Interviewer: How does a nanobody grip a surface where acidic and basic side chains crowd together beside hydrophobic patches? That is the problem at this site on large ribosomal subunit protein bL9, from the Patescibacteria group.

The target sequence is: MGRKTLGYTYMKVVLLKDVRDMGRAGSVLDVSDGHGLNMLIPRGLAVLATPAAIKRAEGVKQQSDEKRSVEAKLIEERLSALAETRVSILKKANEQGHLYDAVDAKEIAEEAKLPLEAIKLEKPIKELGSFDIPVAYGENFGSITISIEAE

The starting nanobody is: QVQLVESGGGSVQAGGSLRLSCAASGNISSFNSVGWFRQAPGKEREGVAALNTRYHVIYYADSVKGRFTVSLDNAKNTVYLQMNSLKPEDTALYYCAATTRSSDLDLLELSRYDYWGQGTQVTVSA

Predicted starting complex, target first:
Amino acid sequence: MGRKTLGYTYMKVVLLKDVRDMGRAGSVLDVSDGHGLNMLIPRGLAVLATPAAIKRAEGVKQQSDEKRSVEAKLIEERLSALAETRVSILKKANEQGHLYDAVDAKEIAEEAKLPLEAIKLEKPIKELGSFDIPVAYGENFGSITISIEAE
Amino acid sequence: QVQLVESGGGSVQAGGSLRLSCAASGNISSFNSVGWFRQAPGKEREGVAALNTRYHVIYYADSVKGRFTVSLDNAKNTVYLQMNSLKPEDTALYYCAATTRSSDLDLLELSRYDYWGQGTQVTVSA
Repeated sequence: MGRKTLGYTYMKVVLLKDVRDMGRAGSVLDVSDGHGLNMLIPRGLAVLATPAAIKRAEGVKQQSDEKRSVEAKLIEERLSALAETRVSILKKANEQGHLYDAVDAKEIAEEAKLPLEAIKLEKPIKELGSFDIPVAYGENFGSITISIEAE
Repeated sequence: QVQLVESGGGSVQAGGSLRLSCAASGNISSFNSVGWFRQAPGKEREGVAALNTRYHVIYYADSVKGRFTVSLDNAKNTVYLQMNSLKPEDTALYYCAATTRSSDLDLLELSRYDYWGQGTQVTVSA
């Protein structure tokens, strides 16, 4: 059976290292033949997913799963700490409280010391005030309170 | 602003097939990743299958490997989930999800995704 998706022929690989936007080490995934043969395999990022290769990668997968669990615990601890303190951002605003430069997810992530991906902001904030921002990363779900105050 | 609308759910006997569709309001090629998730009654939502549209990567949950296939139709701006050899344990509300952002999170992790459809029900009877 041909496996054509997005107009490409696919091959199955096992990742040897974490690859952003693809997966974690030890993952078995389908990639385009071009990507597998010309980038992943030559660079030592993946091998063809034979039964033997999958079995050899089990230790790598277990280490990757353990690393993810540690990361999730660190995010959980950071969210607990943020519940005890507020994140304040000082911004220049006009007389009506409208910001000259909007606050985006990147700035919130930097101030809260959370991964950018964790901040679920639908649109930049353009005014002073107190805002509850949804947060999600891995298995951690919640919100943080951001106070945007005049300089 | 991205809107996702699922369709194609329904009832089928075990061993049967269904094809789910996820229509997107924006250009689907601008997404970094699109995925299918499901939630059975009393259970947490879980990843089923996902693809990264820029690097042509597809990942399936172990429970559906070999039975489900994700595909994309750029002309129709639609992502499909072909579900074959359906089992009663596949009964769930199925959601389409997408993100435009690059991520270190795995393709089947819920928190990777920013936009969600409202779901389409799949019921598989014994």

Designer: Every structure and outcome here is computed, with designs judged by their predicted interfaces rather than by measurement. Numbering is sequential along each chain. Initially, the binder's CDR2 lies along the target strand around D30, while CDR3 reaches the target's charged R20, D21, E117 and K120.

Interviewer: What does the first trial, N52->Y in CDR2, do?

Designer: It scores far below the start. Binder N52 hydrogen-bonds to the backbone of target D21, and with tyrosine no reliable complex is predicted. The ring may be too large for that space.

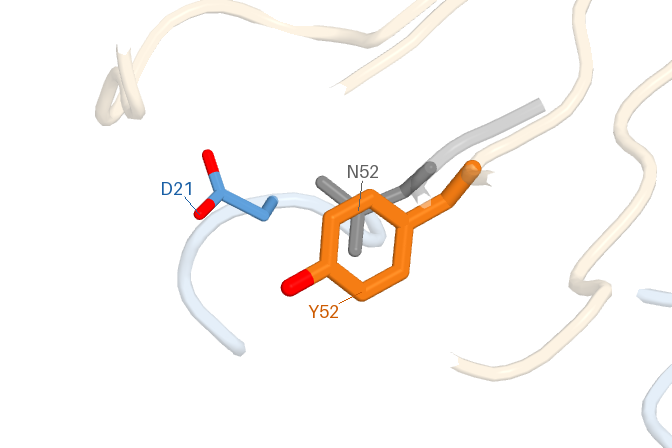
N52->Y beside target D21, with the old side chain gray, the new one orange and target residues blue. In every panel, a dashed line is a polar contact in that particular model; the discussion ignores those that don't recur across predictions.

Interviewer: And I58->V/S102->Y/D104->Y/D114->G?

Designer: It underperforms badly in silico, with no convincing placement. Originally, binder I58 rests against target T5 and Y10, S102 hydrogen-bonds to target R20 and D21, and D104 and D114 pair with target R20 and K120, respectively. The mutations' effects cannot be separated.

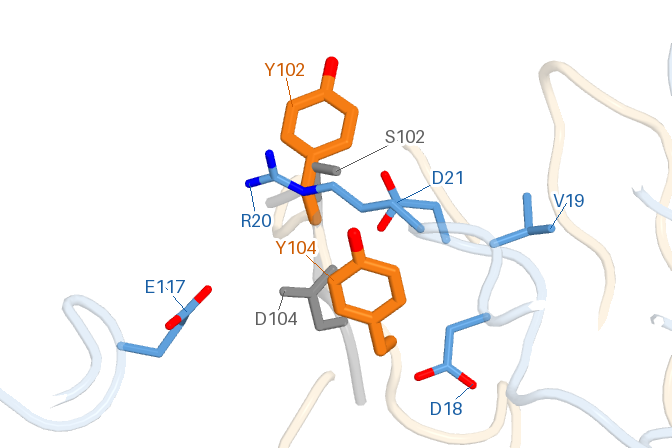
S102->Y/D104->Y near target R20, D21 and E117.

Interviewer: What about S111->G in CDR3?

Designer: It is predicted to bind far worse. The serine nestles among target A136, Y137, G138 and F141, hydrogen-bonding to the G138 backbone. Glycine removes that side chain and adds flexibility, which may explain why docking becomes uncertain in this background.

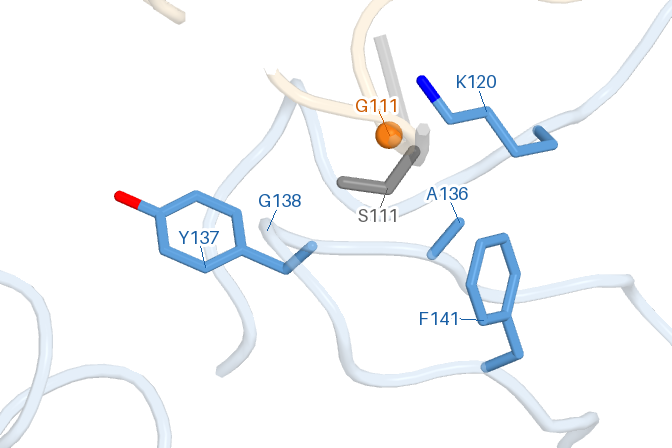
S111->G among target K120, A136, Y137, G138 and F141.

Interviewer: How does H56->D fare in CDR2?

Designer: It scores about level with the start, which stays the best design so far. Aspartate loses histidine's hydrogen bonds to target Y8 and S32 but still lies against Y8, and binder N52 gains packing with target D21.

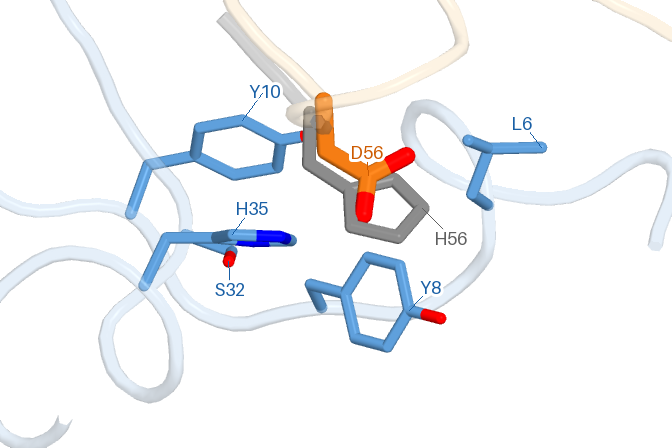
H56->D near target Y8, Y10 and S32.

Interviewer: What happens with R101->M/S103->K/L105->A/Y113->R?

Designer: Predicted binding is far worse, and no dependable pose emerges. The set removes binder R101's hydrogen bonds to the backbone of target L116 and E117, and trims L105, which leans on target Y137. New positive charges near target K120 might also contribute.

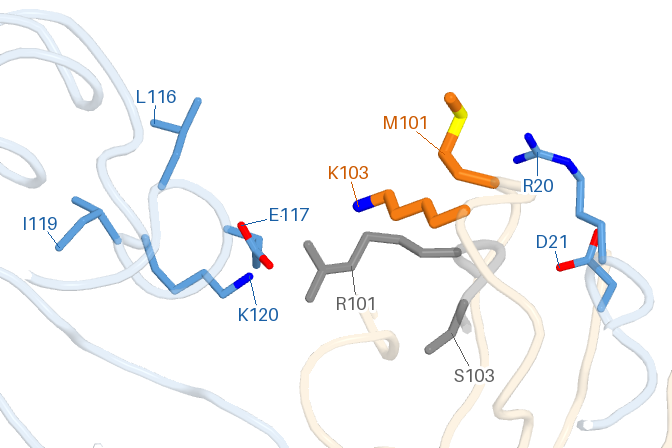
R101->M/S103->K near target D21, E117 and K120.

Interviewer: And S103->R alone?

Designer: It scores below the start. Its backbone still bonds to target D21, but the arginine sits near target K120, suggesting repulsion. The salt bridge from binder D104 to target R20 also disappears.

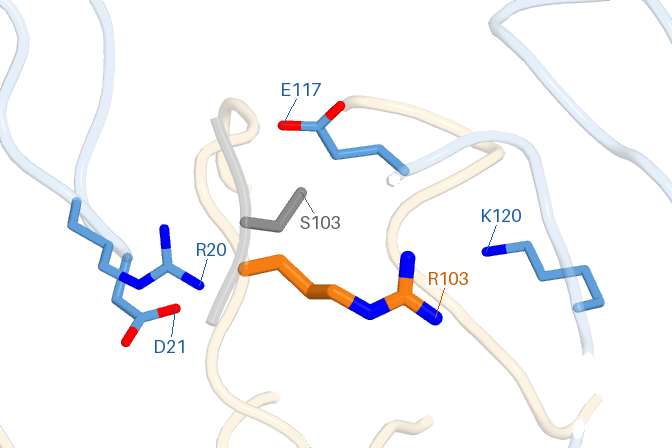
S103->R beside target R20, D21, E117 and K120.

Interviewer: What does L105->G do in the same loop?

Designer: It outperforms the start in silico and becomes the best design so far. Leucine's contact with target Y137 goes, as do some contacts with target R20. In exchange, binder S103 hydrogen-bonds to target E117, and binder D106 gains a hydrogen bond to target S27 and a salt bridge to K61. Glycine only grazes the target, so it probably helps by letting its neighbors resettle.

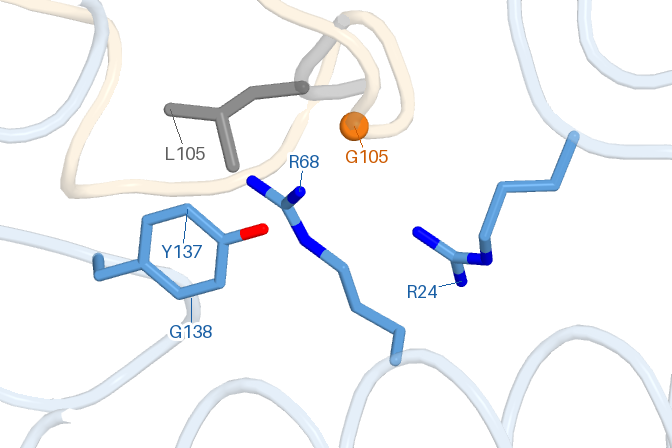
L105->G near target R24, R68, Y137 and G138.

Interviewer: With G105 carried forward, what about D104->Y?

Designer: It falls far below the best design so far, without a trustworthy pose. Tyrosine gives up aspartate's salt bridge to target R20, and its bulk may not fit where the loop's backbone meets target E117.

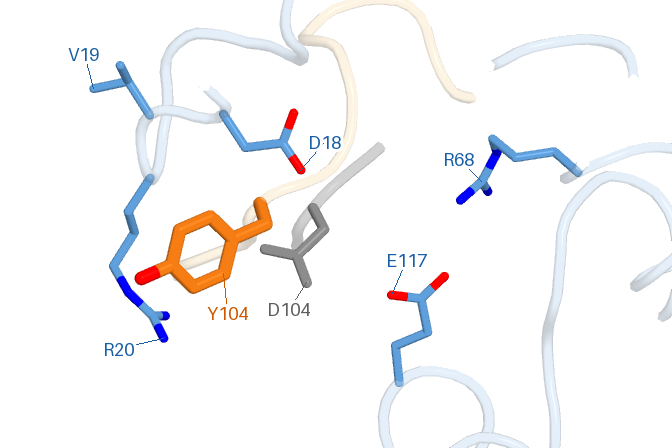
D104->Y near target R20, R68 and E117.

Interviewer: And S103->E/D104->N/G105->Q/Y113->F?

Designer: It is predicted to bind far worse. Binder E103 gains a salt bridge to target K120, but binder D114 loses its own, and F113 drifts out of contact. Binder N104 cannot keep the salt bridge to target R20, and Q105 adds little. A new charge pair can come at the expense of existing ones.

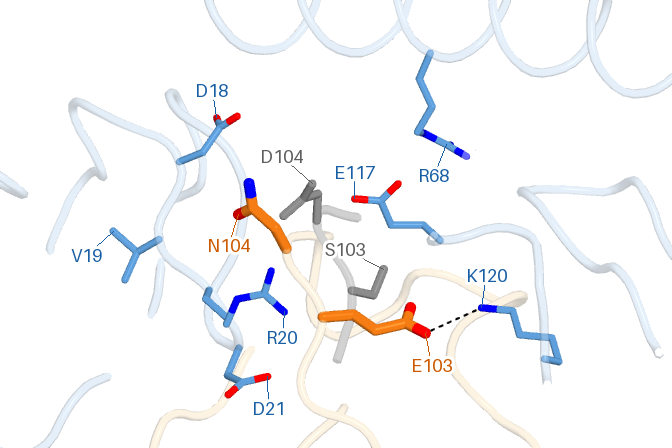
S103->E/D104->N near target R20, D21, E117 and K120.

Interviewer: How about H56->L/Y59->S/D104->N/D106->S?

Designer: This set underperforms in silico. Binder L56 lies against target L6 and Y8, but S59 hardly reaches target L29. Neutralizing binder D104 and D106 removes salt bridges to target R20 and K61, a plausible cost that this trial does not isolate.

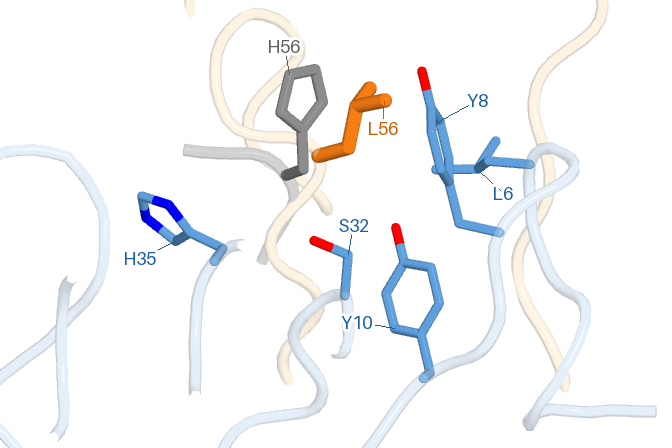
H56->L near target L6, Y8 and Y10.

Interviewer: What does Y59->N do in CDR2?

Designer: Predicted binding is essentially unchanged, and the tyrosine stays. Asparagine still contacts target L29, so the ring seems dispensable, although binder R101 and D106 lose hydrogen bonds.

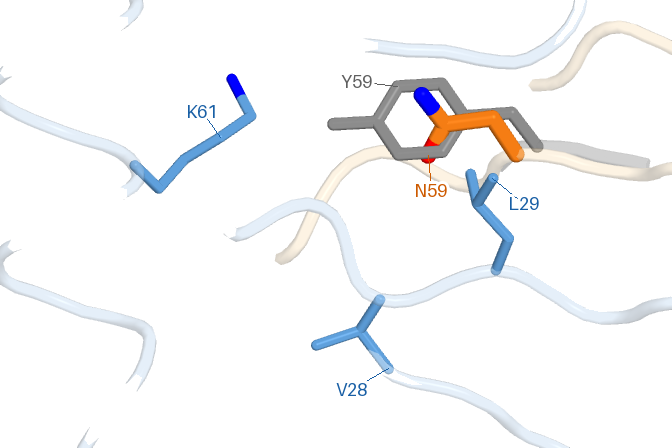
Y59->N beside target V28, L29 and K61.

Interviewer: And Y55->F/I58->R/D106->L/L110->H?

Designer: It scores far lower, and its placement is uncertain. Binder Y55, against target M22 and H35, loses its hydroxyl, and D106 loses the charge that pairs with target K61. Binder I58 and L110 turn polar where they meet target Y10 and F141. Any of these could matter.

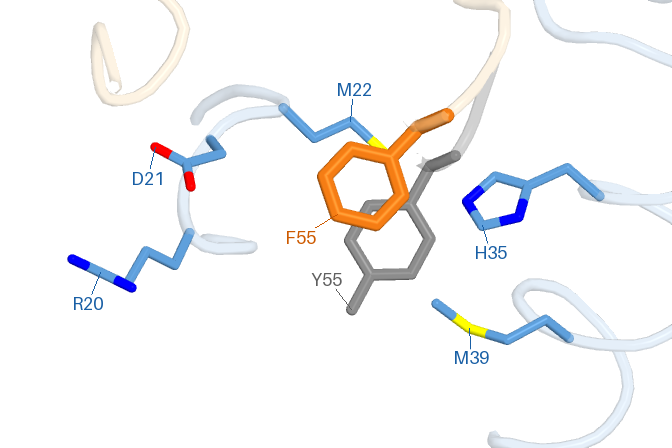
Y55->F near target D21, M22, H35 and M39.

Interviewer: What about E109->Q in CDR3?

Designer: It underperforms heavily in silico, yielding no reliable complex. The glutamate forms a salt bridge with target R68 and hydrogen-bonds to the backbone of target G138. Glutamine is nearly the same size, which points to the charge as important.

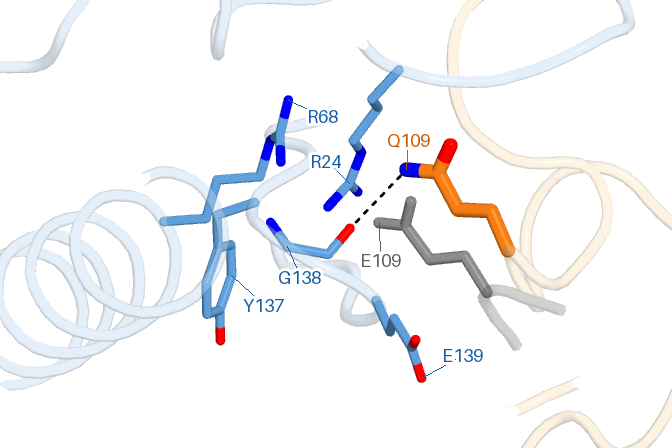
E109->Q near target R68, Y137 and G138.

Interviewer: How does N52->T/R101->S/L108->T/D114->N fare?

Designer: It is predicted to bind far worse, with no credible docking. Binder L108 has no lasting target contact, but N52 and R101 bond to the backbones of target D21 and E117, and D114 pairs with target K120. Several polar anchors thus change together.

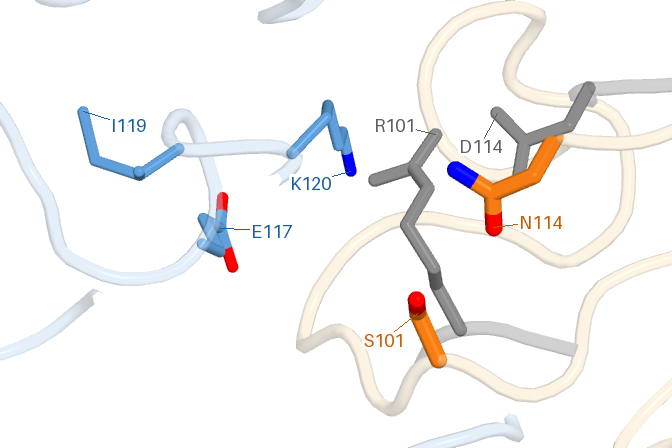
R101->S/D114->N near target E117, I119 and K120.

Interviewer: And H56->D/R101->L/L108->I/S111->G?

Designer: It scores above the best design so far, and all four mutations carry forward. Binder D56 hydrogen-bonds to target Y10, L101 removes a positive charge beside target K120, and I108 stays off the interface. Binder G111 bonds through its backbone to target K120 and G138. No single mutation can take the credit. S111->G alone scores far below the start, so its effect appears to depend on the surrounding sequence.

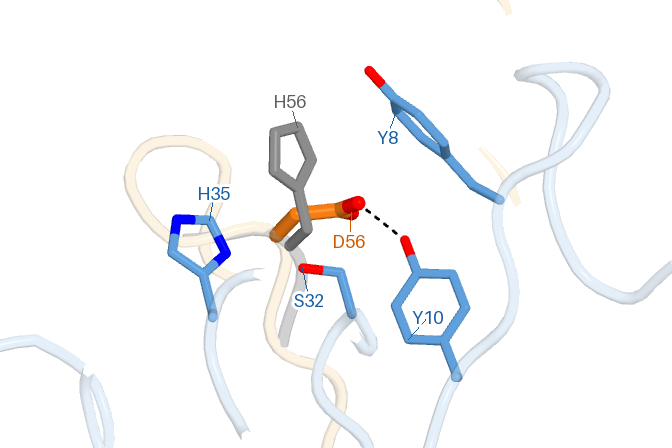
H56->D near target Y8, Y10, S32 and H35.

Interviewer: On that design, what does S102->Y do?

Designer: Predicted binding worsens. Serine's hydrogen bond to target D21 gives way to a ring resting on target R20 and D21, while binder Y55 loses its packing against D21. A small hydrogen-bond donor seems to suit this spot better.

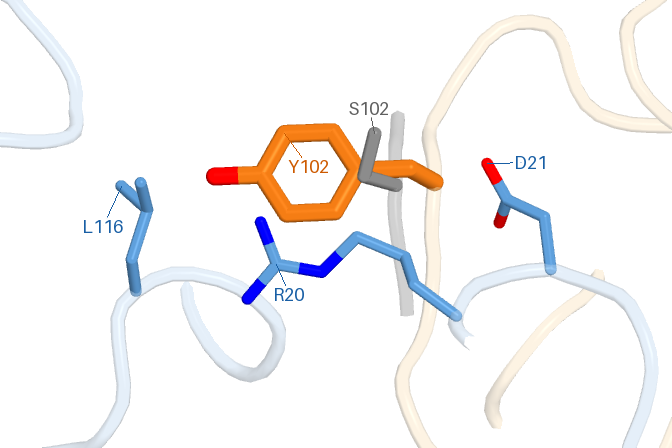
S102->Y beside target R20, D21 and L116.

Interviewer: What about D104->G?

Designer: It outperforms the best design so far in silico and is kept. In this background the aspartate has no salt bridge to target R20 and sits near the like charge of target E117. Glycine bonds backbone to backbone with E117, and binder L101 settles against target K120 and L121. Relief of repulsion and extra backbone freedom are both plausible reasons.

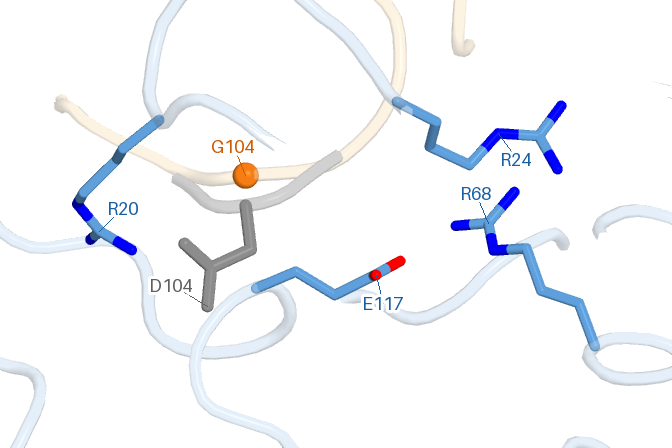
D104->G near target R20, R24, R68 and E117.

Interviewer: And L101->R?

Designer: Restoring the arginine scores below keeping the leucine. Leucine lies against target K120, L121, E122 and P134. Arginine hydrogen-bonds to the backbone of target E117 and I119, but gives up that packing and brings positive charge near K120, apparently a poor exchange.

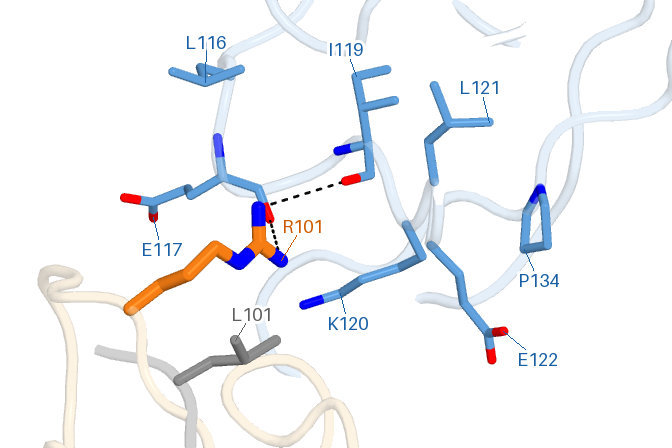
L101->R near target E117, I119, K120, L121 and P134.

Interviewer: Which design is the best overall?

Designer: The one carrying H56->D/R101->L/D104->G/L105->G/L108->I/S111->G. It is predicted to bind far better than the start, with a confidently modelled interface.

Its sequence is: QVQLVESGGGSVQAGGSLRLSCAASGNISSFNSVGWFRQAPGKEREGVAALNTRYDVIYYADSVKGRFTVSLDNAKNTVYLQMNSLKPEDTALYYCAATTLSSGGDLIELGRYDYWGQGTQVTVSA

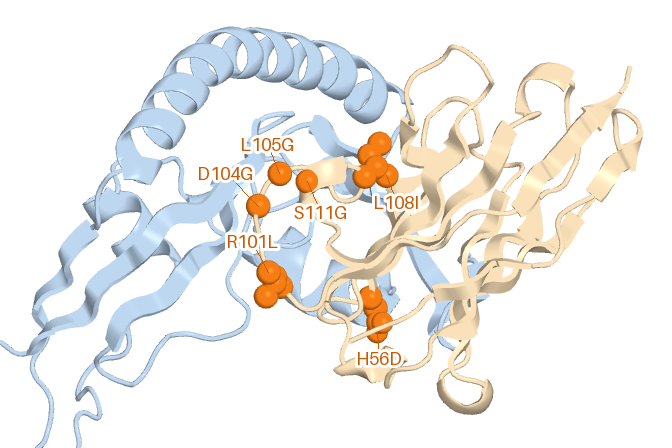
The final complex, with the target pale blue, the binder pale orange and side chains that differ from the start as orange spheres.

Interviewer: So what does this target want from a binder?

Designer: The predictions favor compact polar residues around target D21, namely binder N52, S102 and S103. They favor acids facing the target's bases: binder D106 with target R24 and K61, E109 with R68, and D114 with K120, although only E109 is tested alone. In CDR2, binder Y55, V57 and I58 supply aromatic and aliphatic contact with target M22, L29, V31 and Y10, while positions 56 and 59 tolerate some change.

In CDR3, the predictions favor leucine over arginine at 101, and glycines at 104 and 105, which seem to let the loop fit against target E117. They argue against tyrosine at binder positions 52, 102 and 104, arginine at 101 or 103 beside target K120, and neutralizing binder E109.